Engineer: A tyrosine follows a proline in one loop of this site, which also takes in helices bearing histidines and charged residues. The target is a bacterial SRPBCC domain-containing protein, and the design is a 65-residue minibinder.

Target: MPHRFQSTEVELFEFLLEDEFEFNVPASAVWRALTTEIGQWWKAPYTLLSDTTEVRLEPTVGGRFMESCGGEDGALLGLVTEVVTERLIRIRILRPRAGVFPHEVCFTIDRPSEESSLLKLRHESWLKRGEHAEISKHSILTTWQSVLDDRLRKYLSSGGQTGA

Starting design: MEFLDREEIEEADAIIIRIYFVADDNEDEETKEDAKKALRAIKSGDVELLERLYDRLIRRVEEAQ

This is the structural model for those sequences.
Amino acid sequence: MPHRFQSTEVELFEFLLEDEFEFNVPASAVWRALTTEIGQWWKAPYTLLSDTTEVRLEPTVGGRFMESCGGEDGALLGLVTEVVTERLIRIRILRPRAGVFPHEVCFTIDRPSEESSLLKLRHESWLKRGEHAEISKHSILTTWQSVLDDRLRKYLSSGGQTGA
Amino acid sequence: MEFLDREEIEEADAIIIRIYFVADDNEDEETKEDAKKALRAIKSGDVELLERLYDRLIRRVEEAQ
């Protein structure tokens, strides 16, 4: 009987993405943008929920990574597992985007100078094989590129103001 | 919908991917297949097909609400 439940068993493989993004702002500005200011630039279509009005990331161990649409019906996306202020935030993603399984994201911020920063991303997840995996990889890669190298970069370039 | 610039196509790509995975979860094979065709249209630069499929996909999402 138990081997006949193989249809509920998902064959997964590890997907590791590591990337780096240079910014011409201090590490403290990148830290604030990623944490307390994340809701000012992380917006649709890169939110989990289509009606999300706010994304939040609480930079403390046990802090929440979450989305809300006003009120109590928000989505808890993950929990912060490690914080070194202005240098590292590690998040266990509990409710990932469609096509991705629970995983881990770690942001590390290096300080090559007082006026510049190097944001390092480590995304470690598990994917179903086949066509599903290729679409998931595409989604993960394009999301991080758009969110960090476009949306965050524009936000930081504007001096911390959205749009413009 | 007309896709006039690269930013609009990139945002459509993200939305279509979401639609694909929601359709996969709901076992909605027709929507799932249309989403895959739309992603291929983006890759091949077939803007006319992309516009038709995108409009169809968005209409289905709105009707499900």

How do they meet?

Analyst: Mainly through the binder's first helix. Its Ala14 and Arg18 face the target loop holding that tyrosine, Tyr46, while its Ile17, Tyr20 and Phe21 lie along the target helix carrying Ile135. All structures and binding effects here are predictions from computer-built interfaces, not measurements. Each round is compared with the template, the best design so far.

Engineer: What does R18M do to the binder?

Analyst: The modelled interaction gets weaker. Arg18 hydrogen-bonds to the backbone of the target's Thr47 and Leu48. Methionine is long and flexible but cannot donate such bonds, which may matter here, though the variant has no reliable pose to inspect.

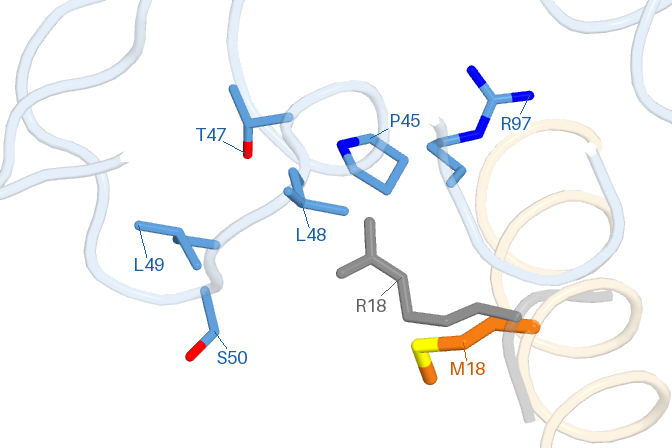
R18M near target Thr47, Leu48 and Arg97, with the old side chain gray, the new one orange and target residues blue. Throughout, dashed lines are the polar contacts of just the one model drawn; the discussion ignores those that don't recur across predictions.

Engineer: And F21A, further along that helix?

Analyst: It is a far poorer predicted binder. Phe21 rests against the target's Ala98 and Gly99 in a loop and His132, Ile135 and Ser136 in a helix. A methyl group presumably cannot span the two, and no convincing complex emerges.

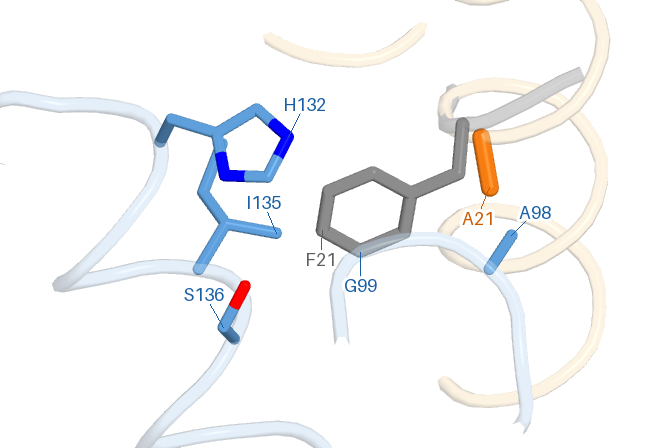
F21A laid onto the template's pose, with target Ala98, Gly99, His132, Ile135 and Ser136.

Engineer: How does the neighboring Y20R fare?

Analyst: It is computed to be strongly unfavorable. Tyr20 lies against the target's Ile135, and with arginine the binder's placement becomes uncertain. A flexible, charged side chain is probably a poor substitute for a ring over that nonpolar surface.

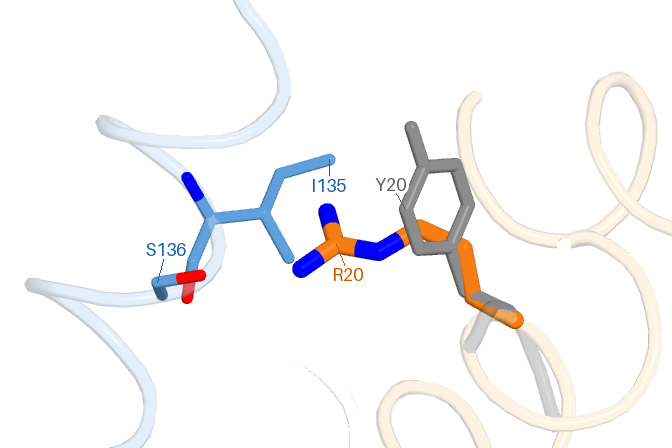
Y20R superposed on the template's pose, beside target Ile135 and Ser136.

Engineer: What about F21S?

Analyst: The modelled interaction gets much weaker, and there is no dependable pose. Serine adds a hydroxyl but, like alanine, probably leaves empty the space the ring fills between the target's Gly99 and Ile135.

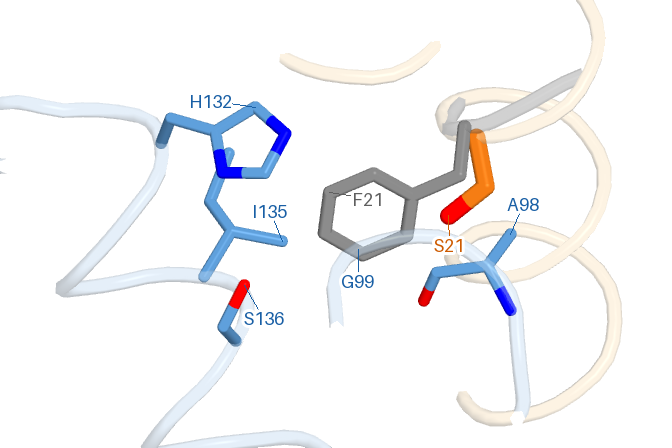
F21S placed on the template's pose, among target Ala98, Gly99, His132, Ile135 and Ser136.

Engineer: D24N removes a charge from the first helix. What happens?

Analyst: Predicted binding is essentially unchanged. Asp24 only grazes the target's His132, whereas asparagine hydrogen-bonds to it and packs against it. The closer contact brings no clear benefit, so the template keeps aspartate.

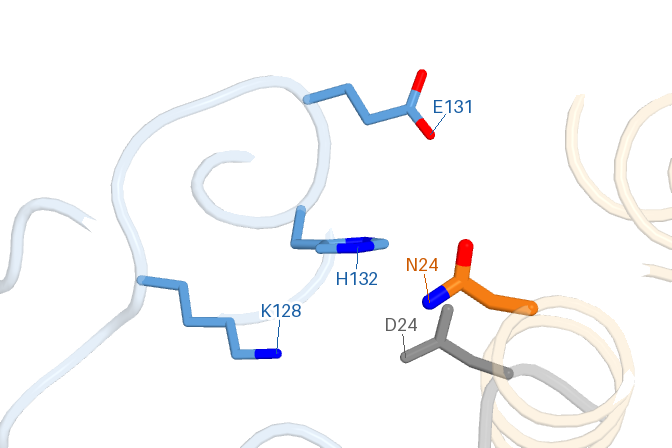
D24N with target Lys128, Glu131 and His132.

Engineer: How does Y20L compare?

Analyst: This variant is a much poorer predicted binder. Leucine might be expected to suit the target's Ile135, yet the well-defined pose seen with tyrosine disappears. I infer that nonpolar character is not enough, and that the ring's shape, reach or hydroxyl matters.

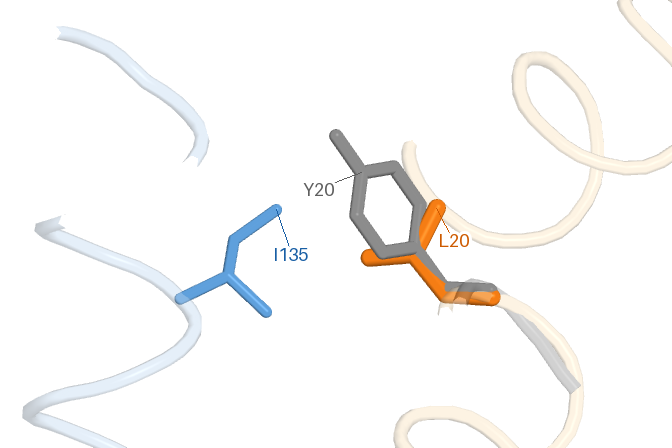
Y20L overlaid on the template's pose, next to target Ile135.

Engineer: What does E10D do, near the start of the helix?

Analyst: It is computed to be favorable and enters the template. Glu10 brushes the target's Tyr46, and the shorter aspartate brushes both Tyr46 and Ser146. Elsewhere, the binder's Glu7 gains a salt bridge with the target's Arg151, so the benefit may be indirect.

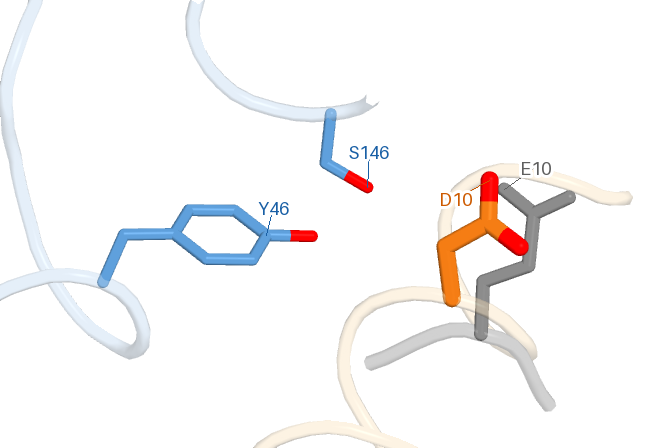
E10D beside target Tyr46 and Ser146.

Engineer: And I17V on that template?

Analyst: The modelled interaction gets stronger, so valine is carried forward too. Ile17 packs against the target's His138 and Ser139, while Val17 meets Ile135 and Ser139. The binder's Tyr20 gains contact with the target's Glu131, although its Ala14 leaves Pro45 and its Lys36 leaves Ile135. Dropping one carbon may let the helices settle together differently while preserving a branched, nonpolar contact.

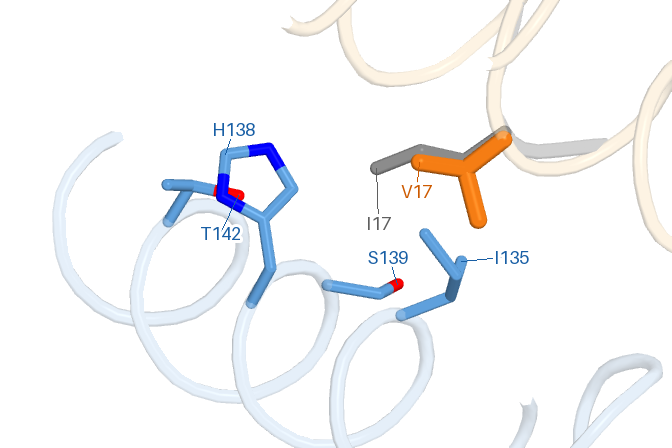
I17V among target Ile135, His138, Ser139 and Thr142.

Engineer: What comes of I58M, in the third helix?

Analyst: It is computed to be about neutral and is not kept. Neither side chain has a lasting contact with the target. The binder's Ala14 returns to the target's Pro45, without evident gain.

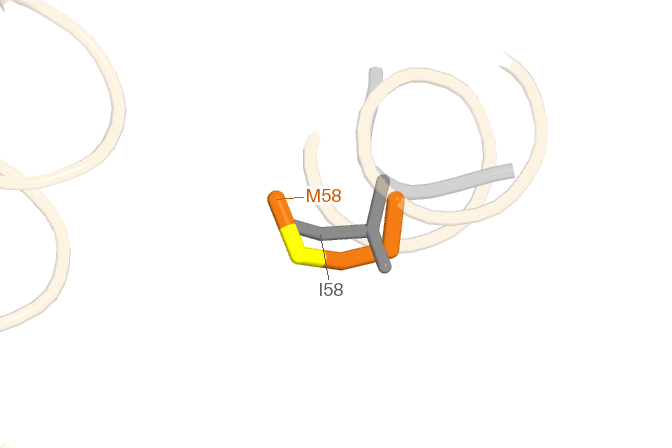
I58M, with no target residue close enough to draw.

Engineer: What is the effect of R18H?

Analyst: The modelled interaction stays about the same, and arginine remains. In this template Arg18 hydrogen-bonds to the backbone of the target's Pro45 and Thr47, while histidine makes no stable contact. Those bonds therefore seem dispensable here. The contacts don't explain why methionine fares worse, and that comparison uses a different template.

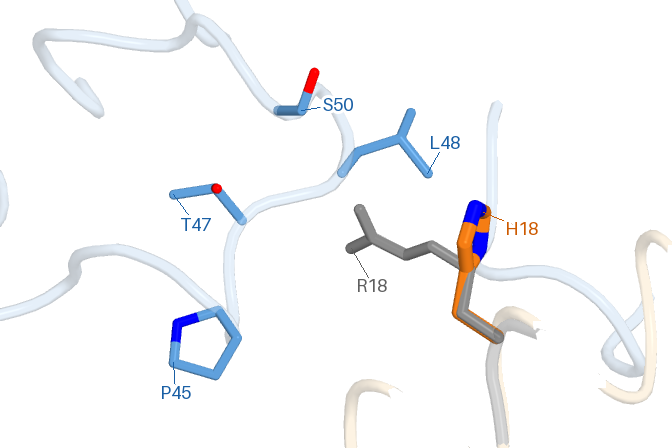
R18H near target Pro45, Thr47, Leu48 and Ser50.

Engineer: And F21V?

Analyst: Valine makes a far poorer predicted binder, with no settled position on the target. It is nonpolar but short, and probably cannot reach from the target's Ala98 and Gly99 to His132 and Ile135 as phenylalanine does. That fits the alanine and serine results.

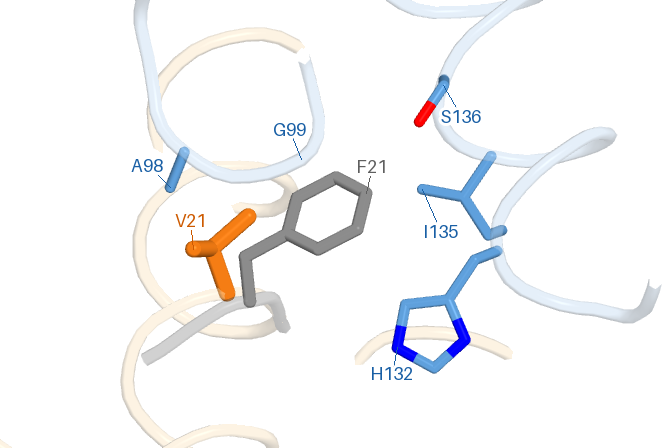
F21V laid onto the template's pose, with target Ala98, Gly99, His132, Ile135 and Ser136.

Engineer: How does D10P turn out?

Analyst: It is computed to be unfavorable. Proline touches the target's Tyr46 and Ser146 as lightly as aspartate does, but the binder's Tyr20 loses its packing against the target's Glu131. Proline lacks the amide hydrogen that helices rely on, so it may distort the binding helix.

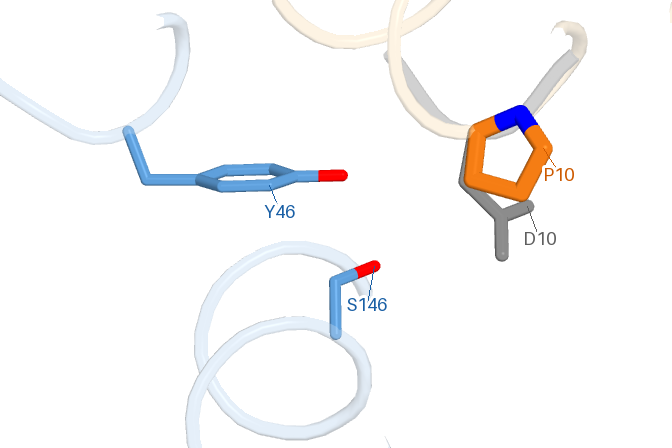
D10P beside target Tyr46 and Ser146.

Engineer: What about L39F, in the second helix?

Analyst: The modelled interaction weakens. Both side chains lie against the target's Ile135, but with phenylalanine the binder's Val17 loses its own contact there, even as Ala14 regains Pro45. The larger ring may crowd a residue that several binder side chains share.

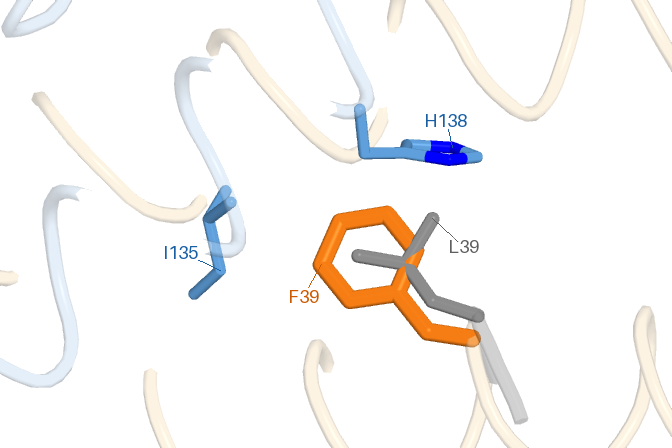
L39F with target Ile135 and His138.

Engineer: Where does D24S lead?

Analyst: To a better predicted binder, which becomes the template. By this round Asp24 both hydrogen-bonds to the target's His132 and packs against it, and serine keeps just the bond. The binder's Tyr20 shifts its hydrogen bond and packing from Glu131 to His132, its Ala14 picks up Pro45, and its Lys36 stops packing on Glu131. Serine's small size may make room for the tyrosine, which asparagine, similar in size to aspartate, would not.

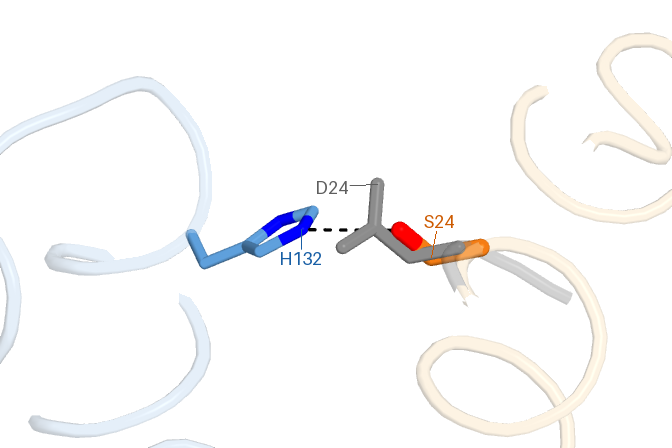
D24S next to target His132.

Engineer: What does Y20L do in this setting?

Analyst: Once more it is computed to be strongly unfavorable. Tyr20 now hydrogen-bonds to the target's His132 and packs against both His132 and Ile135. Leucine has neither hydroxyl nor ring, and its complex is again poorly defined. Since it also fares badly before that bond appears, the ring itself probably contributes.

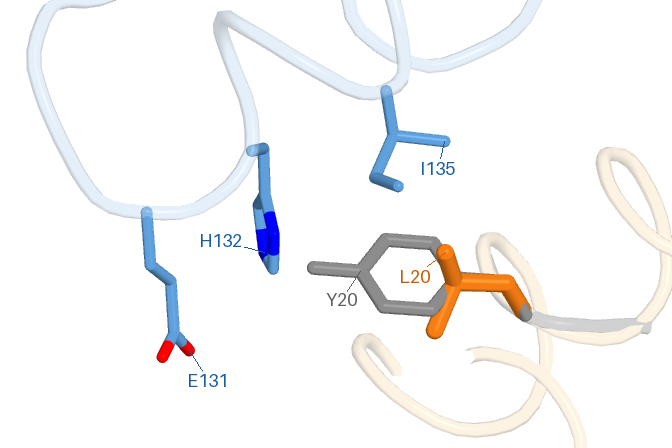
Y20L superposed on the template's pose, with target Glu131, His132 and Ile135.

Engineer: And A14I, facing the tyrosine loop?

Analyst: That gives a poorer predicted binder. Isoleucine retains alanine's contacts with the target's Pro45 and Tyr46 and adds Thr143, and the binder's Tyr20 gains a hydrogen bond to Glu131. Meanwhile its Arg18 loses the bond to the Leu48 backbone. The extra bulk may push the helix off the loop, despite touching more of the target.

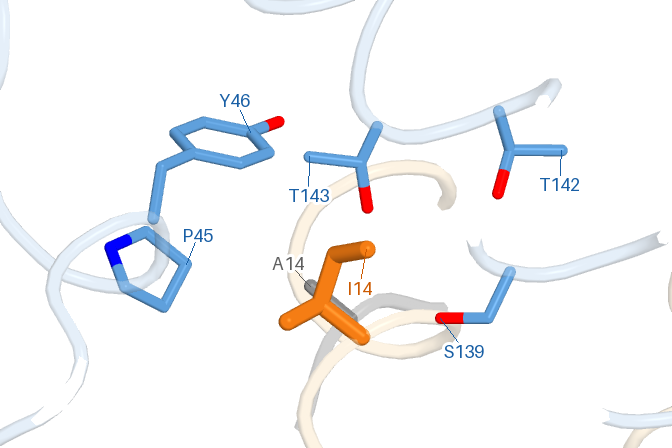
A14I among target Pro45, Tyr46, Ser139, Thr142 and Thr143.

Engineer: What does D5S change?

Analyst: Predicted binding holds roughly level, so the template stands. The position is in a binder loop, where neither aspartate nor serine engages the target consistently.

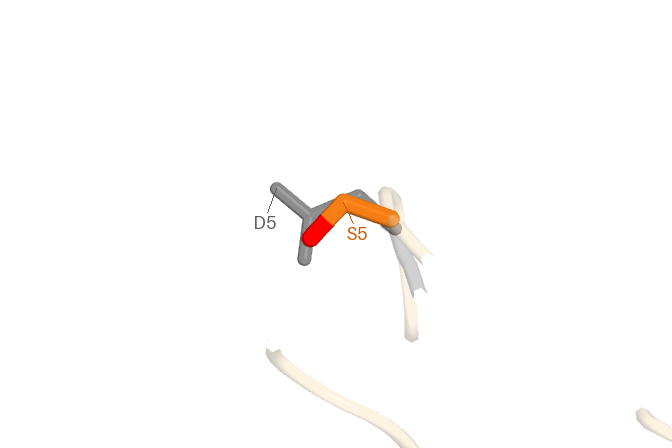
D5S, with no target residue near enough to show.

Engineer: How about I15A?

Analyst: The modelled interaction gets weaker. Ile15 packs against the target's Pro45, and alanine falls short of it. The binder's Glu11 also loses Tyr46, and its Arg18 loses the Leu48 backbone bond. Like charges draw close, with binder Asp10 near target Asp150 and binder Glu33 near target Glu131. Isoleucine probably helps seat the helix against the loop.

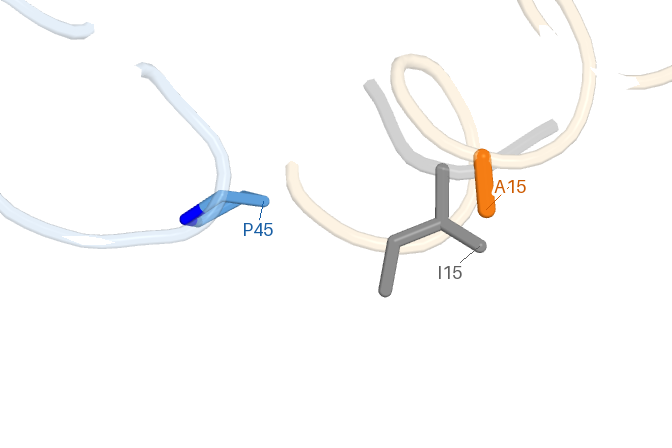
I15A beside target Pro45.

Engineer: Which design comes out best overall?

Analyst: The one carrying E10D+I17V+D24S. It is a far better predicted binder than the start, and its interface is modelled with confidence.

Final design: MEFLDREEIDEADAIIVRIYFVASDNEDEETKEDAKKALRAIKSGDVELLERLYDRLIRRVEEAQ

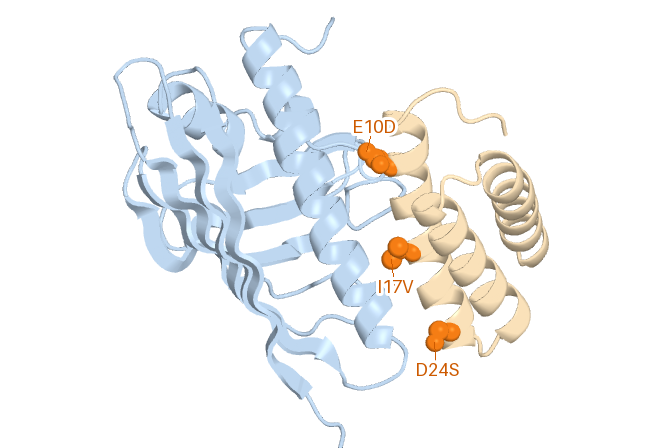
The final complex, with the target pale blue, the binder pale orange and the side chains that differ from the start as orange spheres.

Engineer: So what does this target want from a binder?

Analyst: The predictions favor a helix with two aromatic anchors: Phe21 between the target's Ala98 and Gly99 and its His132 and Ile135, and Tyr20 against His132 and Ile135. Around them they favor modest sizes, with Val17 and Leu39 sharing the target's Ile135 and Ser24 hydrogen-bonding to His132. At the target's Pro45 and Tyr46 loop, they favor a small Ala14 beside a larger, nonpolar Ile15. Position 18 accepts arginine or histidine, and aspartate is preferred at position 10.

Polar contacts line the edges. The binder's Glu7 pairs with the target's Arg151 and Lys154, Glu11 with Arg151, Lys32 with Glu131 and Asp13 with His138, though no substitution tests these directly. The predictions argue against shrinking positions 15 or 21, replacing the tyrosine ring at 20, adding bulk at 14 or 39, and placing methionine at 18 or proline at 10.